# A nanobody against a DUF5640 protein

The target is a DUF5640 domain-containing protein from Lentilactobacillus: MKKHILLGALALSTFGVMFASPTSANAATWHKGVPSILKSGVWKVAGVKEYWAFNNKGVYDIDGKYVYETNKPLYTKSGNKYTIKSNYSKTKNLKYVYCTLTKINKNKFKFVMPHTSKDKVVYYTTLTRTYKIK

The starting binder is a nanobody (VHH) of 118 residues: QVKLEESGGGLVQAGGSLRLSCAASGSTDGVKFMGWFRQAPGKEREFVADITRSGRRTYYADSVKGRFTIYRDNYKNTVYLQMNSLKPEDTAVYYCNAVRLFGGEEYWGQGTQVTVSS

The two are predicted to dock like this:
């Protein structure tokens, strides 16, 4: 609920912990879907067989047989940083998780994993584009 | 809707070892992380360790790195904390925690006492 875990050693870590405080804004600053650069392929988490997928229908974590999904994504861009919010509610009342992706190059991003203010731990990693889930 | 049941706490001398267990039952779909927090008398509850549902990723508080190991058995839906080289400072109630990847929903066990005597 209110516990915050400070950022771990991110530079080499497949996981780290940090505070995240994304701003919810009116739709005037948000675009429907996800950034187009993210739609091609899937995105491998550094050091493990876990993948993320981004498309106009949602944001997905693919961790072996465990698949976690959201829907109705919106995004905004500032420089090399994208912020995506996506709905995790199973009801008609939308509720958003927020993640960020900061471009290293076209095939590699720093990734703060989706979270809300209720999450005691916020994870981060590096994503690398691939076209095969192994 | 997720029930967590801890076991394995007790009294041990410094330098000793204990293994905690946390069995999860109920609607565990969507739970991504399971792990342990601890709370010493008069202190805030603090993070100890967690592990992903797949077992592929673990994270430890600096105070326990190298001494504690978290692992899981997905057939039993159970997470273990092997605690080695125990110190009196490890004395606390240890709480199992389960967290859904999306939505921040979390579940807690009732806690198990670990007491490390000098």
């Amino acid at each position: 609920m209110k516990k915050h875990i400070l950022l771990g050693a991110l530079a080499l870590s497949t996981f780290g912990v940090m505070f995240a405080s994304p701003t919810s804004a009116n739709a005037a600053t948000w675009h429907k879907g996800v950034p187009s650069i993210l739609k091609s392929g899937v995105w491998k988490v550094a050091g493990v067989k876990e993948y993320w997928a981004f498309n106009n229908k949602g944001v997905y974590d693919i961790d072996g047989k465990y698949v976690y999904e959201t829907n109705k994504p919106l995004y905004t861009k500032s420089g090399n940083k994208y912020t995506i919010k996506s709905n995790y509610s199973k009801t008609k009342n939308l509720k958003y998780v927020y993640c960020t992706l900061t471009k290293i190059n076209k095939n590699k991003f720093k990734f703060v994993m989706p979270h809300t203010s209720k999450d005691k731990v916020v994870y981060y990693t590096t994503l690398t584009r691939t076209y095969k889930i192994k | 809707q997720v029930k967590l049941e801890e076991s394995g706490g007790g009294l041990v001398q410094a330098g000793g070892s204990l293994r905690l267990s946390c069995a999860a039952s109920g609607s565990t779909d969507g739970v991504k992380f399971m792990g342990w927090f601890r709370q010493a008398p008069g202190k805030e509850r603090e993070f100890v360790a967690d592990i992903t549902r797949s077992g592929r990723r673990t994270y430890y508080a600096d105070s326990v790195k190298g001494r504690f190991t978290i692992y899981r058995d997905n057939y039993k839906n159970t997470v273990y904390l092997q605690m080695n080289s125990l110190k009196p400072e490890d004395t606390a109630v240890y709480y199992c925690n389960a967290v859904r990847l999306f939505g921040g929903e979390e579940y807690w066990g009732q806690g198990t006492q670990v007491t490390v005597s000098s």

Numbering runs sequentially along each chain, with no antibody scheme, and residues are the binder's unless called the target's. All structures and shifts in binding come from computational assessment of predicted interfaces, not from measurement.

The site combines the target's acidic E50, D61 and D63 with its aromatic W52, Y66, Y68 and Y123, all on strands, while target loops supply Y88, K90 and K120. At the start, CDR1 meets the acids and target Y68 and Y123, CDR2 lies against target V48, D63, Y66 and Y123, and CDR3 covers target W52, Y68 and Y88.

## CDR3 and CDR1 around target Y68 and Y88

The computed binding call for G104→A is a large gain. In CDR3, G104 only grazes target T116, K118 and D119, whereas alanine rests against target K118. Its methyl group may fill a small gap or steady a flexible loop. Elsewhere, Y59 gains target L7 and F102 loses target Y88. This variant becomes the running best.

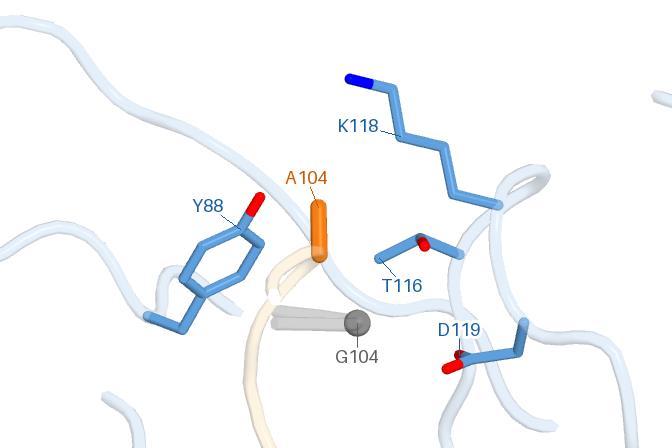
G104→A near target Y88, T116, K118 and D119, with the old side chain gray, the new one orange and target residues blue. The close-ups each come from a single predicted structure, whose polar contacts are dashed; a bond that most other predictions lack is treated as absent in the text.

Assessed with G30→D/L101→A, the binder is predicted to outperform the running best. In CDR1, G30 hardly reaches target Y68, but aspartate lies against target Y68 and K90 and hydrogen-bonds to target Y88. In CDR3, A101 keeps target Y68 while giving up target W52 and D61. The pose shifts, bringing F102 and A104 against target Y88. Neither change can be credited alone, and both are carried forward.

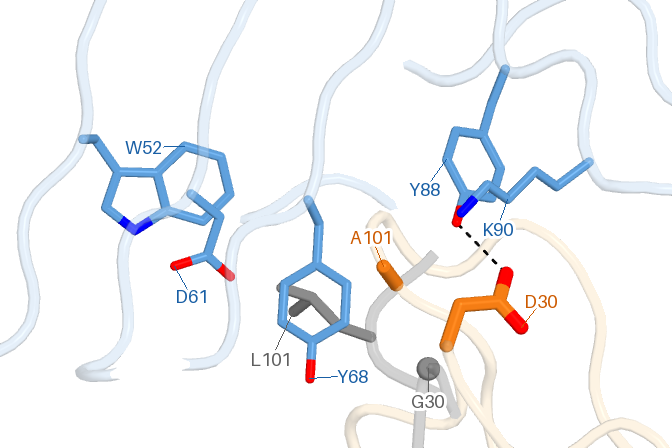
G30→D/L101→A with target W52, D61, Y68, Y88 and K90.

Computationally, the binder carrying K32→V/F102→L binds far less favorably than the running best. K32 forms salt bridges with target E50, D61 and D63, and F102 nestles among target residues including W52, Y68, Y88 and V97. The variant cannot be placed reliably, so its contacts are unknown. Losing the charge, the ring or both could be responsible.

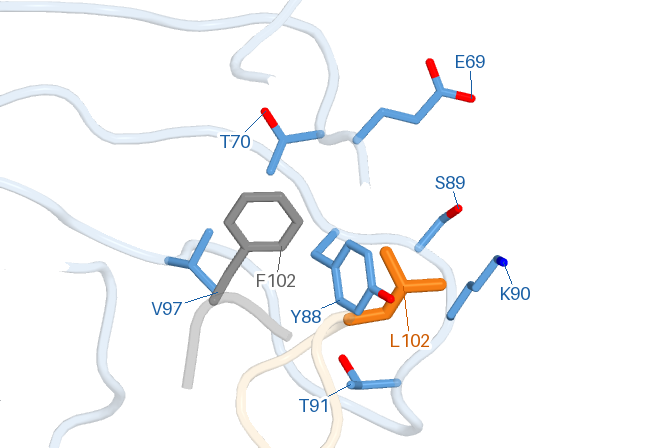
F102→L, with the variant laid onto the earlier pose, near target E69, T70, Y88 and V97.

## CDR1 and CDR2 along target Y66, D63 and Y123

If we introduce R53→V, we expect looser binding. Both side chains at this CDR2 position touch target Y66, but with valine the pose shifts and D30 leaves target Y68, although the backbone of V31 gains a hydrogen bond to it. Arginine's long side chain may lie along target Y66 more comfortably than a short, branched one.

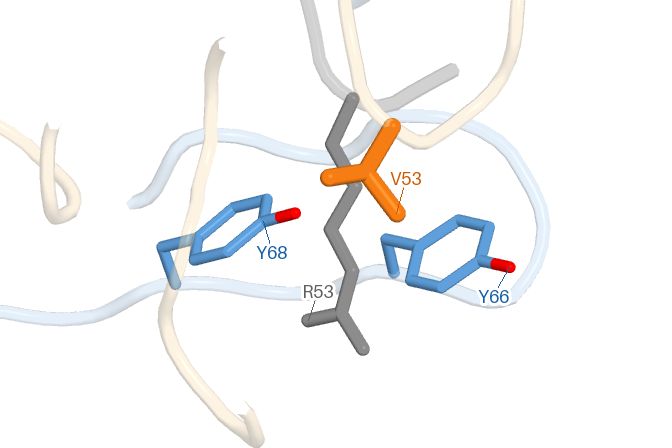
R53→V beside target Y66 and Y68.

Our model suggests that V31→F leaves recognition of the target about the same. Valine only brushes target Y68, and phenylalanine finds no consistent partner in a shifted pose. The added hydrophobic surface apparently has nothing to cover, and V31 stays.

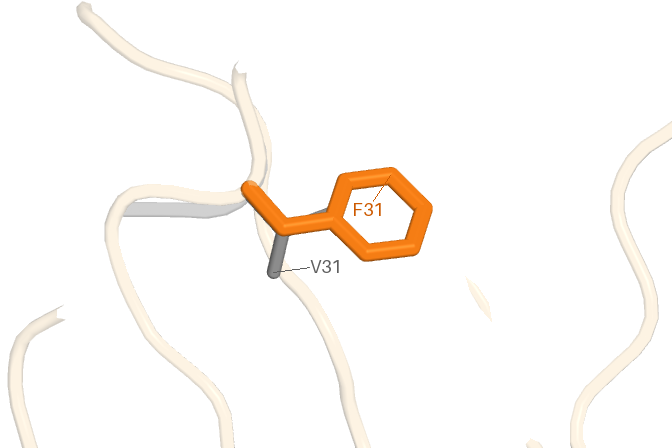
V31→F, with no target residue close enough to be drawn.

Applied to this binder, F33→M is predicted to benefit binding. Both residues at this CDR1 position lean on target Y123, and flexible methionine may fit that ring better than rigid phenylalanine. In the framework, W108 gains target K120 while F37 loses target V121. M33 joins the running best.

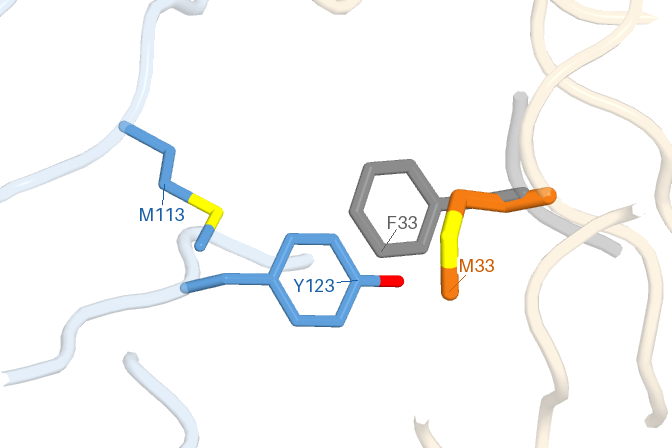
F33→M beside target M113 and Y123.

The computed binding call for R56→N is essentially no change. In CDR2, arginine forms a salt bridge with target D63 and a hydrogen bond to the backbone of target K49. Asparagine loses these, but hydrogen-bonds to target D63 and still touches target V48. A neutral polar group seems sufficient, though the running best keeps R56.

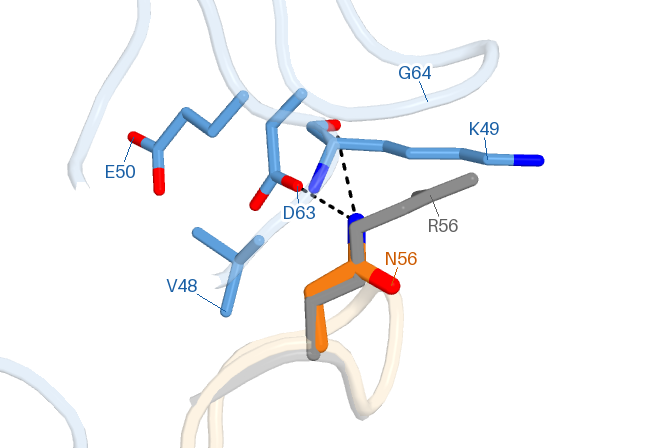
R56→N with target V48, K49, E50 and D63.

Assessed with M33→I, the binder is predicted to underperform the running best. Isoleucine still meets target Y123, but R56 loses target V48 and W108 loses target K120. Both side chains are hydrophobic and similar in size, so branching near the backbone is a plausible cause.

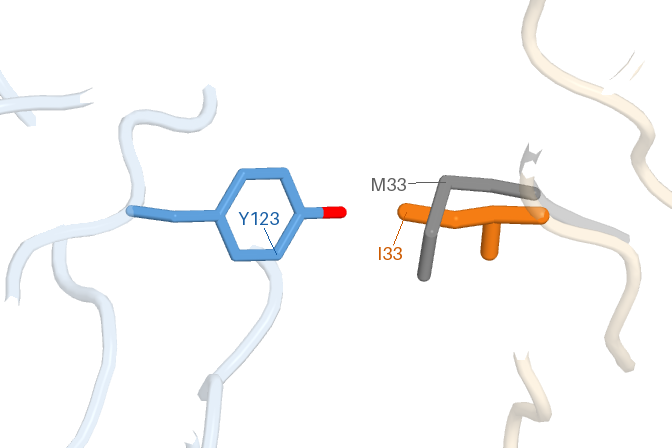
M33→I beside target Y123.

## CDR3 and the flanks of the interface

Computationally, the binder carrying G103→K binds less favorably than the running best. Glycine skims target P114, T116 and D119, while lysine lies against target Y88. Meanwhile D30 loses its hydrogen bond to that tyrosine and its contacts with target Y68 and K90. The new contact appears to cost more than it brings.

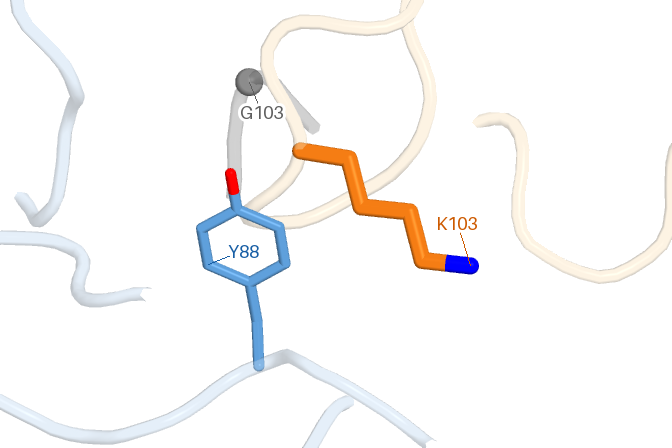
G103→K beside target Y88, with the old binder laid onto the new pose.

If we introduce R56→K, we expect steady binding. Lysine preserves the contact with target V48, the hydrogen bond to the target K49 backbone and the salt bridge with target D63. Together with asparagine, it suggests a position that accepts different polar donors. R56 is retained.

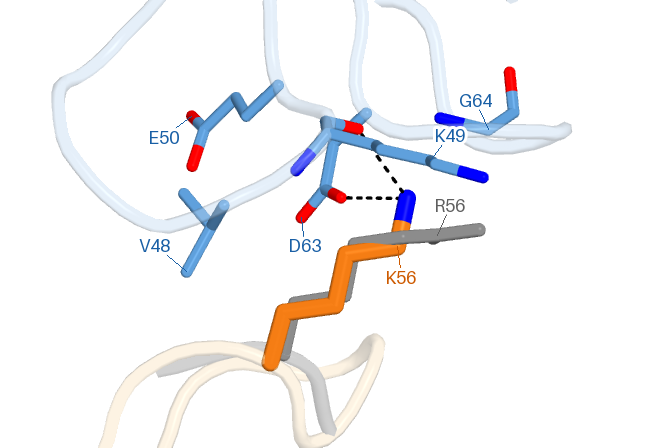
R56→K with target V48, K49, E50 and D63.

Our model suggests that Y59→N/E105→L hinders recognition of the target. Y59 in CDR2 rests on target Y123, which the smaller asparagine scarcely reaches. Position 105 in CDR3 is peripheral with either side chain. D30 and R56 also lose contacts. Lost aromatic packing is a reasonable explanation, but the pairing leaves the cause open.

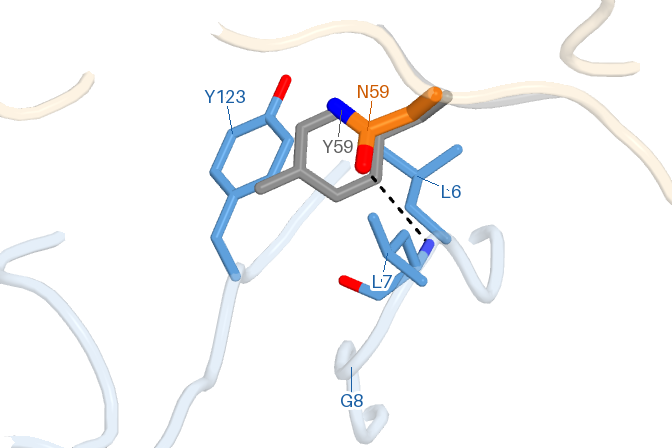
Y59→N near target L6, L7, G8 and Y123.

Applied to this binder, F102→I is predicted to be strongly detrimental to binding. Phenylalanine contacts target W52, D61, Y68, E69, T70, Y88, V97 and P114, whereas isoleucine merely grazes target Y88. D30 loses its partners too. This isolated change suggests that the aromatic-lined pocket needs a broad, flat ring, and that hydrophobicity alone is not enough.

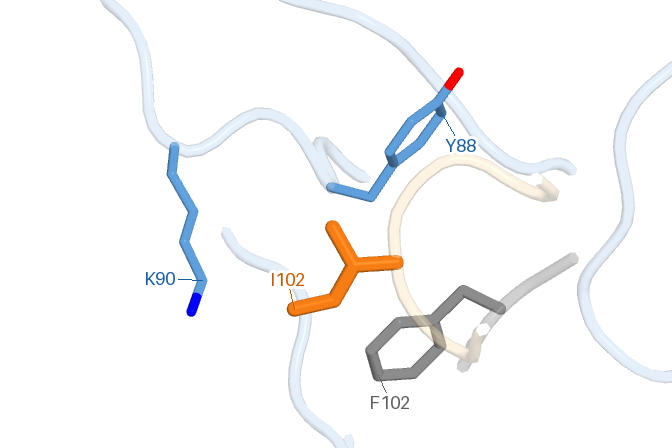
F102→I near target Y88 and K90, with the old binder laid onto the new pose.

The computed binding call for V31→R is a loss. Both residues make only glancing contact with target Y68, so their own contacts do not explain it. Neighboring D30, however, parts from target Y68, Y88 and K90. Since bulky phenylalanine is tolerated here, the positive charge may be what unsettles CDR1.

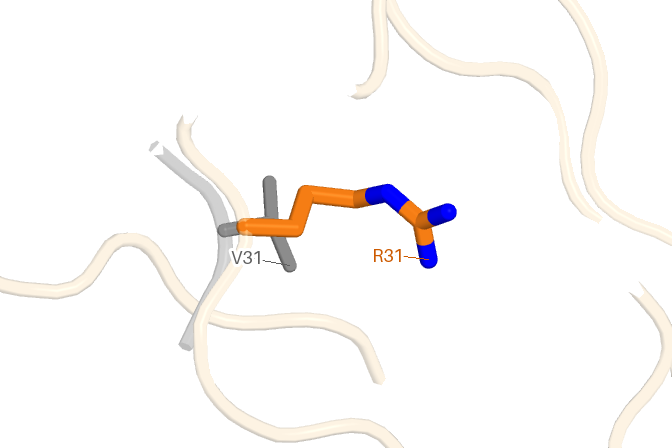
V31→R, with no target residue near enough to be drawn.

## The CDR2 face toward target E50, D63 and Y123

Assessed with T52→H/Y59→M, the binder is predicted to underperform the running best. Histidine hydrogen-bonds to target D63, which threonine hardly reaches, and methionine adds target F15, G16 and V17 while keeping target Y123. Yet the pose shifts, S54 loses target D63 and Y66, and K32 leaves target Y68. The displaced interactions may matter more than the new ones, though neither change is tested alone.

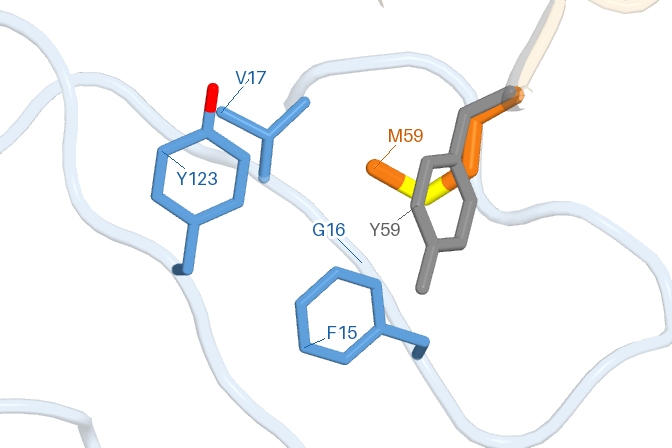
Y59→M with target F15, G16, V17 and Y123, the old binder laid onto the new pose.

Computationally, the binder carrying R57→K binds far less favorably than the running best. Arginine touches target V48 and M113 and forms a salt bridge with target E50, while lysine keeps only target V48. The binder shifts, and M33 and D50 both lose target Y123. Charge is conserved, so arginine's reach and broad guanidinium group probably make the difference.

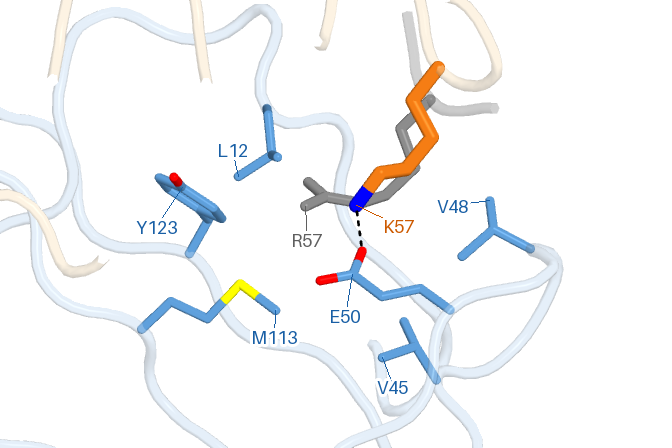
R57→K with target V45, V48, E50, M113 and Y123.

## The CDR3 positions around F102

If we introduce A101→V, we expect looser binding. Valine touches target Y68 as alanine does, but D30 loses target Y68, Y88 and K90. A branched side chain may disturb the way CDR1 and CDR3 share target Y68.

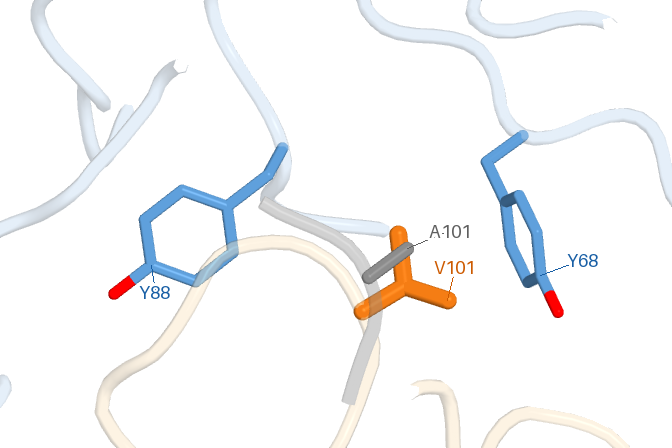
A101→V beside target Y68 and Y88.

Our model suggests that A104→M hinders recognition of the target. In the running best, alanine sits against target Y88 and T91. Methionine keeps only the tyrosine, and D30 loses target Y68 and K90. With glycine also less favored, a methyl group seems about the size this spot accommodates.

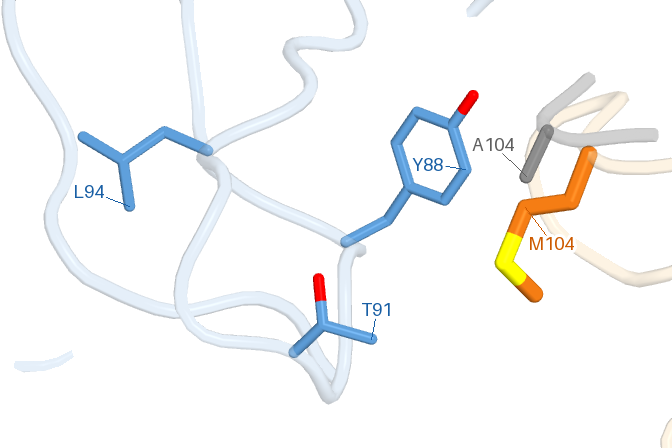
A104→M with target Y88, T91 and L94.

## The interface as a whole

The overall best design carries G30→D/F33→M/L101→A/G104→A. It is predicted to bind far better than the start, and its interface is modelled with confidence.

Its sequence is: QVKLEESGGGLVQAGGSLRLSCAASGSTDDVKMMGWFRQAPGKEREFVADITRSGRRTYYADSVKGRFTIYRDNYKNTVYLQMNSLKPEDTAVYYCNAVRAFGAEEYWGQGTQVTVSS

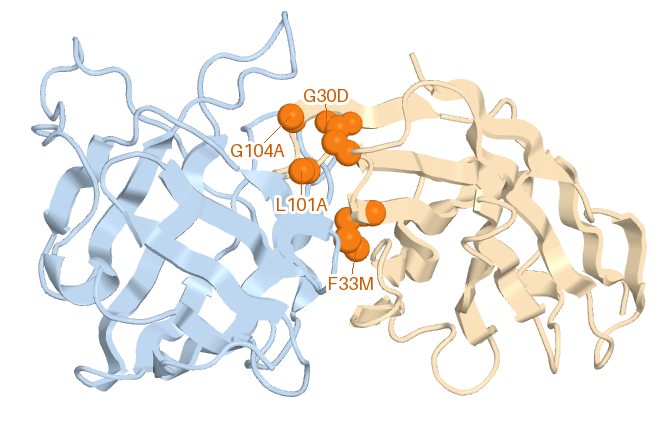
The whole final complex, with the target pale blue, the binder pale orange and side chains that differ from the start as orange spheres.

The predictions most clearly favor phenylalanine at 102, in the pocket lined by target W52, Y68 and Y88, and arginine at 57, reaching target E50. They also favor flexible methionine at 33 against target Y123, arginine at 53 against target Y66, and small alanines at 101 and 104. K32 at the target's acidic cluster, D30 at target Y88 and K90, and Y59 at target Y123 belong to the favored interface, although each is changed only as part of a pair.

Position 56 accepts lysine or asparagine, and position 31 accepts phenylalanine, without predicted gain. The predictions disfavor the branched replacements tried at 33, 53, 101 and 102, long side chains at 103 and 104, arginine at 31 and lysine at 57. Many of these pull D30 away from its partners, so the favored binder fills the target's aromatic pocket while leaving the neighboring CDR1 contacts intact.